# A helical minibinder against alpha-ribazole phosphatase

A tryptophan on a target helix, approached by two helices of the binder, marks this aromatic-rich site on bacterial alpha-ribazole phosphatase. All structures and effects on binding here are a prediction model's presumably reasonable guesses, and none is measured.

Target sequence: MKLYFIRHTAVDVAQGVCYGWSDVGLKESFKDEANTVFEQIEAIKFDQVYTSPLSRCTKLANYCGYANAIVDGRLKELNFGDWEMQKWDDIQDPNLQNFYNDWLNIAATNGESFADLYKRFVEFINTLPTNIEKAAIFTHGGIINCGRVYAGVTTVANMFNHTPSYGSVTVLDIFPNLDLNKG

Starting binder, 90 residues: MTENEKVKAGLENVLSVIEDFKNGKTKMTFDEIVFSIISTQRAVAPYITKEDVEVFQTALKLFKRMPDPEKLEKNYKEAKKLLEDRIAKL

This is the structural model for those sequences.
Amino acid sequence: MKLYFIRHTAVDVAQGVCYGWSDVGLKESFKDEANTVFEQIEAIKFDQVYTSPLSRCTKLANYCGYANAIVDGRLKELNFGDWEMQKWDDIQDPNLQNFYNDWLNIAATNGESFADLYKRFVEFINTLPTNIEKAAIFTHGGIINCGRVYAGVTTVANMFNHTPSYGSVTVLDIFPNLDLNKG
Amino acid sequence: MTENEKVKAGLENVLSVIEDFKNGKTKMTFDEIVFSIISTQRAVAPYITKEDVEVFQTALKLFKRMPDPEKLEKNYKEAKKLLEDRIAKL
């Protein structure tokens, strides 16, 4: 199946502030960015449309004409837990250093690791109806990188160097029930 | 590539993403640069010494201060010197 991953538009959060599950607002450029997203997808007929429940994603989906998109909590960004809405420089949690050393396996305090994010992404993919040819997914940079790793178009080592921009559309060929843990 | 060449390339990547941020040329968000730095450290982890880990972590600490306009120039200059000095030894 072809999955069209749509990253939300630019957020209204001060530089250096950590957020993931926090429901942050959008910059005043939203309408211009959302129009650019719409132009990329308006001619595509999707069999299903999914969205993260976070308002930065649902607002974009609604603007693009998908007010009835299926909301799935597994499409949320990484949960940074106790670190949410703090400046990265102000976080005093001793676990922050552990996360920096092994963010793949170490979770944010009361939050998630990348492995946790990837697991819920794979669970989402494995619940997709088998008759879908094209689906749209309104989501976040972390989930899009999970999809890019899953599809083999990037690696865990390289994914953050080429994270798709705000308001981007990333098209991936996805095959549900792929067992990536057998390798 | 040799182990030293892999570590050097990692440090050069960190320097590049920090410089692009400083110069207003980056297309990456702040958080994406944080994750680029820590993922680079993770990717070279088999080849780095305790000193290299300290260089990556100090560069990250200095970068986290750069959104403050009063700290931007000082922290950038310190990060640049730190990274270039280590690159030159590899």

Each candidate makes replacements in the binder and is compared with the current lead, the best design so far.

## Helix 2 and the target's charged and aromatic residues

Candidate 1 changes E to D at position 32 in helix 2 and ranks lower. The shorter acid keeps the salt bridge to target R7 and the contact with target T163. Farther along the helix, binder R42 loses its salt bridge to target D102, which may account for the decline.

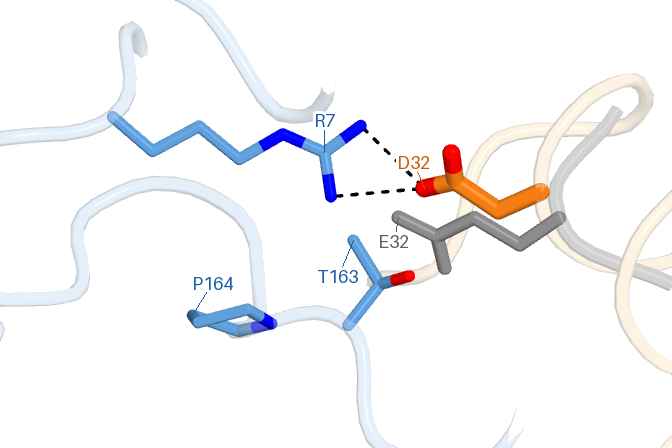
E to D at position 32, with the old side chain gray, the new one orange, and target R7, T163 and P164 blue. The close-ups each come from a single predicted structure, whose polar contacts are dashed; the text follows the consensus of the predictions, so the two can differ.

Candidate 2 combines F to I at position 21 in helix 1 with F to L at position 35 and Q to H at position 41 in helix 2. The modelled interface deteriorates sharply. Binder F21 lay against target Q15, F35 against target F80, F99 and F160, and Q41 only grazed target N101. The variant cannot be placed reliably, and the replacements' effects cannot be separated.

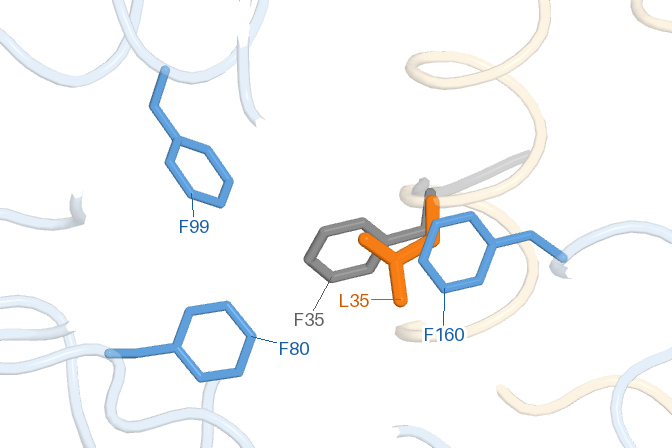
F to L at position 35, overlaid on the earlier pose, with target F80, F99 and F160.

Candidate 3, R to M at position 42 in helix 2, is predicted to impair binding severely. No dependable complex emerges. Neutral methionine cannot form arginine's salt bridge with target D102, a plausible cause.

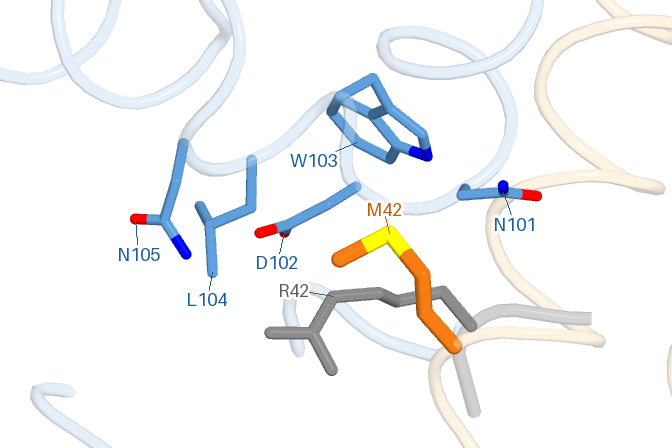
R to M at position 42, beside target D102, W103 and L104.

Candidate 4, F to M at position 35, is predicted to improve binding. Methionine keeps target F99 and F160 as partners and trades F80 for W103. Binder V34 and I38 gain contacts with target W88 and F99, respectively, and binder S39 gains a hydrogen bond to the backbone of target A157. A flexible side chain may settle among these rings more easily than a rigid one. This becomes the current lead.

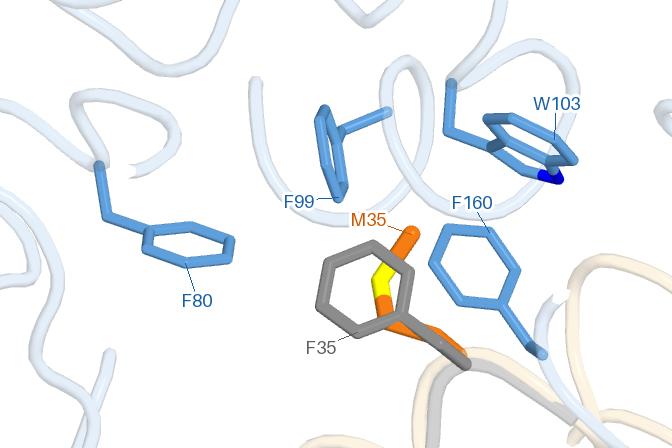
F to M at position 35, among target F80, F99, W103 and F160.

Candidate 5 carries D to T at position 31, V to I at position 34 and R to Y at position 42, all in helix 2, and ranks far lower. Binder T31 and I34 stay on target W88, with I34 also reaching target Y100. Binder Y42 touches target D102 and L104 but loses the salt bridge and the contact with W103. Binder F30 gains target Q15, but both it and binder K64 leave W88, and the bond to target A157 disappears. The lost charge is a suspect, though not isolated here.

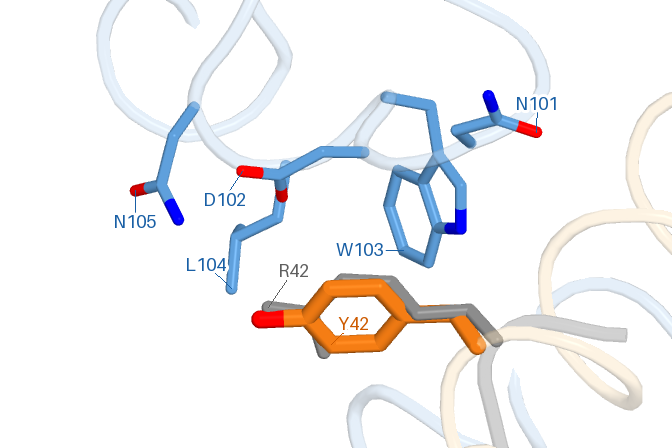
R to Y at position 42, beside target D102, W103 and L104.

## Around target Y100, N161 and W88

Candidate 6, L to W at position 60 in helix 3, is expected to reduce affinity greatly. Leucine rested on target Y100. The much larger indole may not fit there, although the prediction offers no trustworthy arrangement to check.

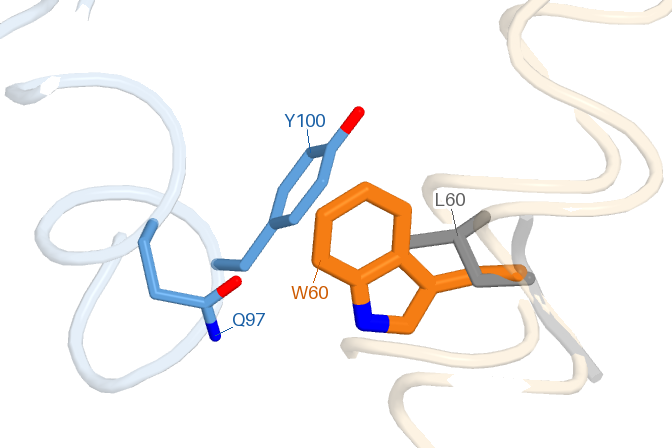
L to W at position 60, overlaid on the earlier pose, with target Q97 and Y100.

Candidate 7 changes S to L at position 36 in helix 2 and is predicted to destabilize the complex strongly. Serine made a hydrogen bond with target N161. Leucine adds bulk and lacks the hydroxyl, and either could explain why the binder's placement becomes uncertain.

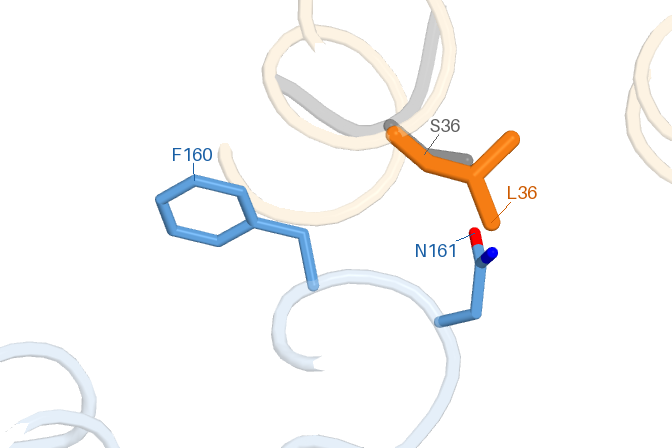
S to L at position 36, overlaid on the earlier pose, with target F160 and N161.

With V to A at position 34, candidate 8 ranks far lower. Valine leaned on target W88, and a lone methyl group is probably too short to cover that ring. The new contacts cannot be read with confidence.

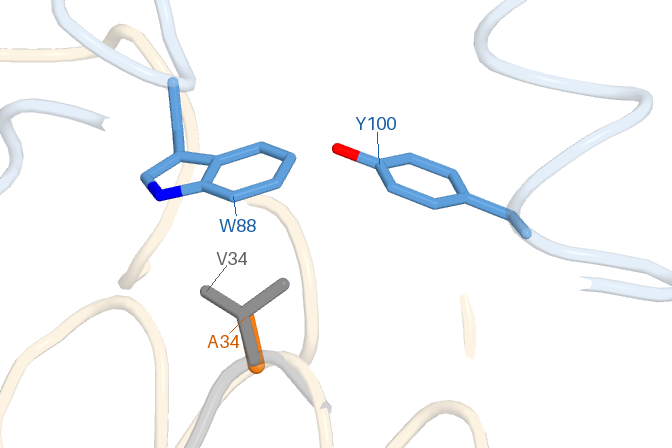
V to A at position 34, overlaid on the earlier pose, with target W88 and Y100.

Candidate 9, K to R at position 64 in helix 3, is predicted to impair binding greatly. Lysine lay along target W88 and D89 and hydrogen-bonded to target Y100. Arginine preserves the charge yet yields no convincing complex, suggesting that its broad, flat tip suits this space poorly.

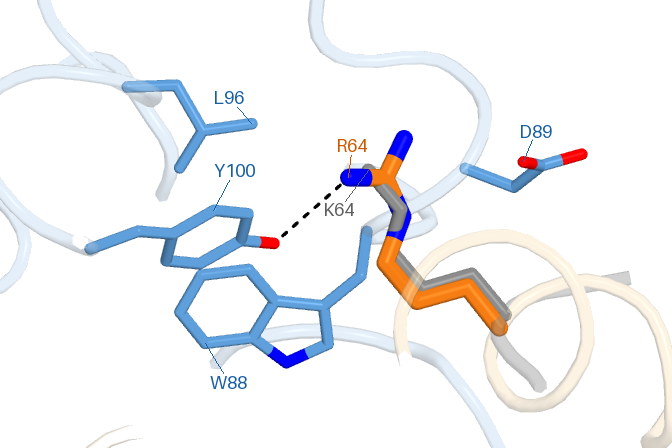
K to R at position 64, beside target W88, D89, L96 and Y100.

## Around target D102 and R7

Candidate 10 joins R to L at position 42 with L to G at position 60 and P to V at position 67 in helix 3. The modelled interface deteriorates badly, leaving the binding geometry unresolved. Binder R42 paired with target D102 and lay across W103 and L104, while binder L60 and P67 met target Y100 and Q15, respectively. Losing the charge could contribute, as could glycine's lack of a side chain and tendency to loosen helices.

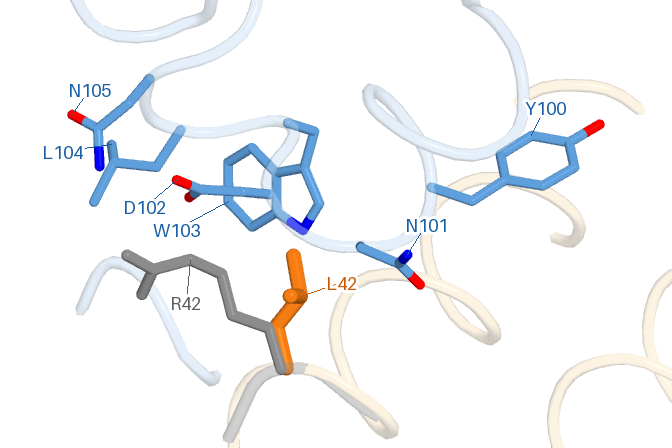
R to L at position 42, overlaid on the earlier pose, with target D102, W103 and L104.

Candidate 11 has M to F at position 35, S to I at position 36 and R to M at position 42. Together they are expected to reduce affinity sharply, and no reliable placement results. The set undoes methionine's fit against target F99, W103 and F160 and removes polar partners of target N161 and D102. Each loss may play a part.

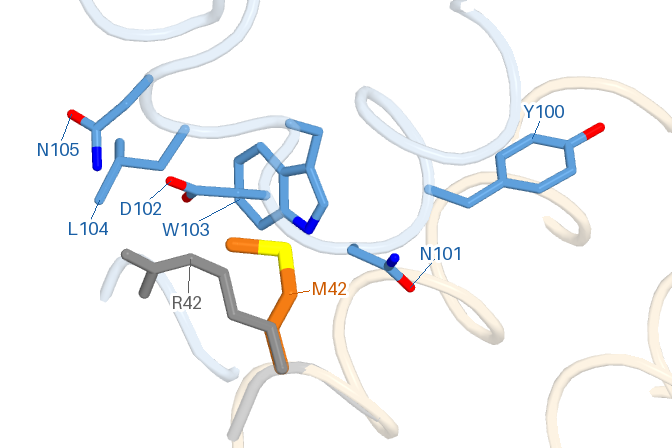
R to M at position 42, overlaid on the earlier pose, near target D102, W103 and L104.

Candidate 12 brings N to R at position 13 in helix 1, E to L at position 32 and Q to S at position 57 in helix 3. It ranks far lower, with its orientation in doubt. Binder N13 only brushed target N161, whereas E32 paired with target R7 and Q57 hydrogen-bonded to target Q97. Leaving R7 without its acid is one possible cause.

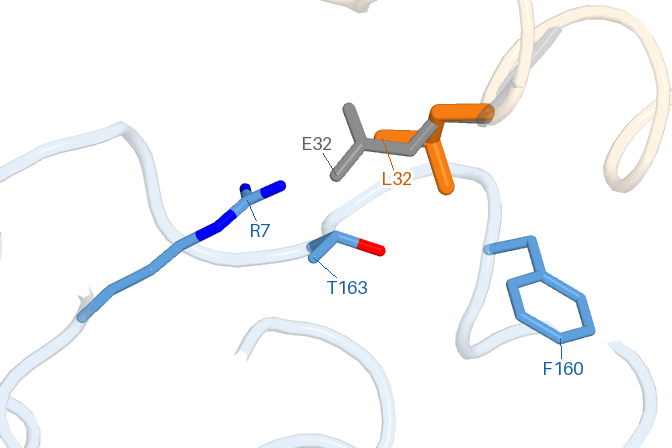
E to L at position 32, overlaid on the earlier pose, with target R7, F160 and T163.

## Target W88 and the neighbouring rings

Candidate 13, V to I at position 34, is predicted to stabilize the complex. Both side chains rest on target W88, so the contacts alone do not explain the gain. Since alanine fared poorly, more hydrophobic bulk may cover the ring better. I34 joins M35 in the current lead.

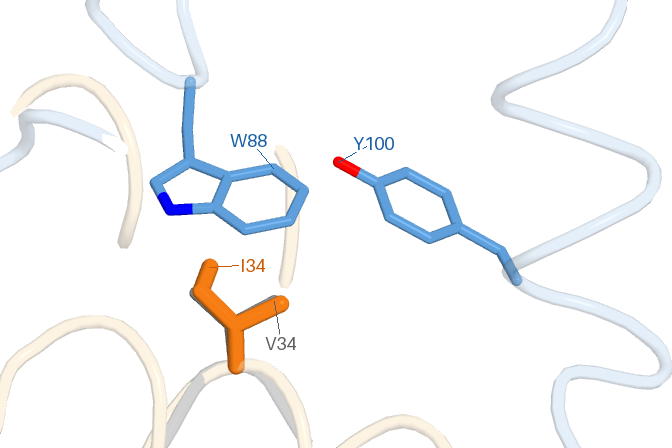
V to I at position 34, beside target W88 and Y100.

Candidate 14 combines D to E at position 31, K to I at position 64 and R to H at position 65 in helix 3. The set is predicted to impair binding severely and gives no credible docking. Binder D31 hydrogen-bonded to target W88 and the backbone of target Y19, and a longer acid may misalign those bonds. Isoleucine cannot reproduce lysine's bond to target Y100, and mostly neutral histidine is unlikely to keep arginine's salt bridge to target D89.

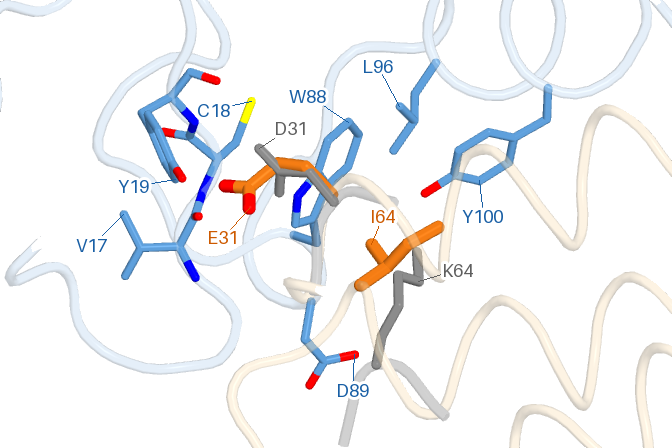
D to E at position 31 and K to I at position 64, overlaid on the earlier pose, with target Y19, W88, D89 and Y100.

Candidate 15 combines D to T at position 31, E to D at position 32 and P to A at position 67. The modelled interface improves. Threonine gives up the bond to target Y19, keeps the one to W88 and adds packing against F80, plausibly helped by its methyl group. Binder D32 retains target R7 and T163, and A67 retains target Q15. Binder F30 and S39 gain target Q15 and F160, respectively, while binder S36 loses target F160 and N161, and binder I38 loses a backbone hydrogen bond with target W103. No single replacement can take the credit, and D32 alone ranked lower in the starting design. All three carry forward into the current lead.

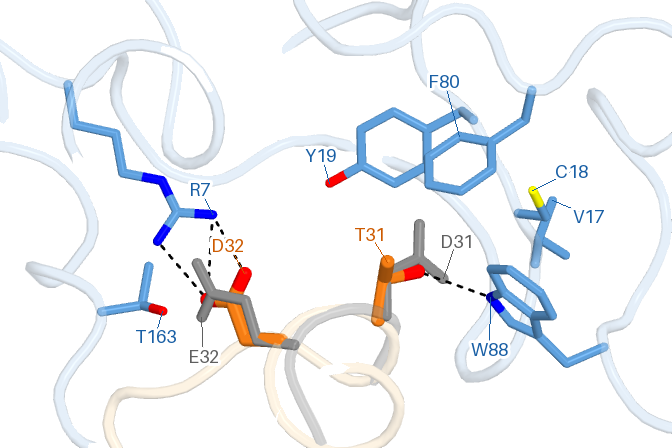
D to T at position 31 and E to D at position 32, with target R7, Y19, F80, W88 and T163.

Candidate 16, I to V at position 38 in helix 2, ranks about the same. Valine loses target F99 but still meets Y100 and W103, which may be enough. The current lead keeps isoleucine.

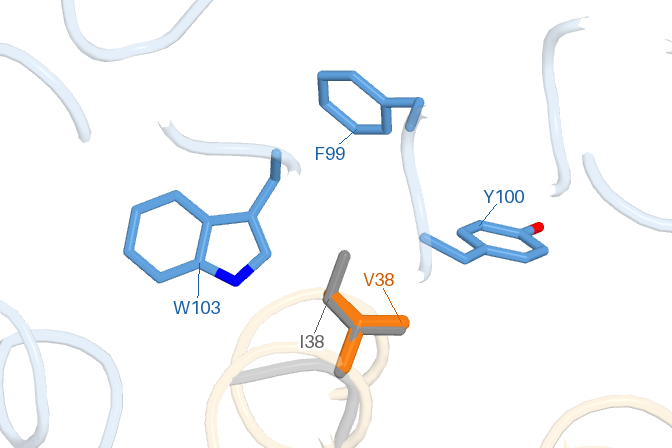
I to V at position 38, beside target F99, Y100 and W103.

## The whole interface

Candidate 15 is the best design overall and ranks far higher than the start, from which it differs by T31, D32, I34, M35 and A67.

Final sequence: MTENEKVKAGLENVLSVIEDFKNGKTKMTFTDIIMSIISTQRAVAPYITKEDVEVFQTALKLFKRMADPEKLEKNYKEAKKLLEDRIAKL

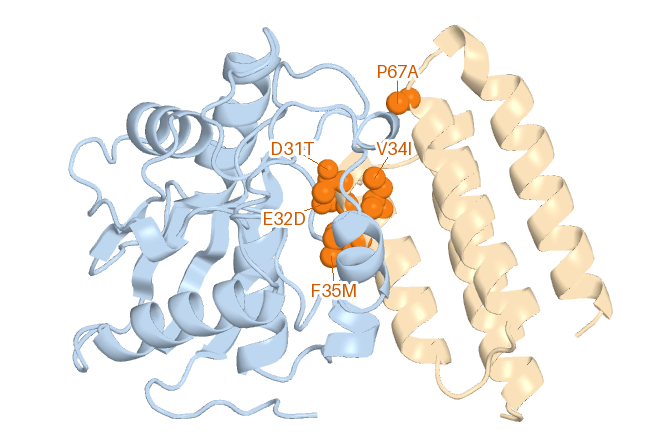
The final complex, with the target pale blue, the binder pale orange and side chains that differ from the start as orange spheres.

The predictions favor a hydrophobic face on binder helix 2: isoleucine at 34 on target W88, flexible methionine at 35 among target F99, W103 and F160, and isoleucine or valine at 38. Around it they favor a short hydrogen-bonding residue at 31 for target W88, an acid at 32 for target R7, and arginine at 42 for target D102. On helix 3, they prefer leucine at 60 and lysine at 64 against target Y100.

They argue against removing the binder's charge at 42, shrinking 34 to alanine, or placing leucine at 36, tryptophan at 60 or arginine at 64.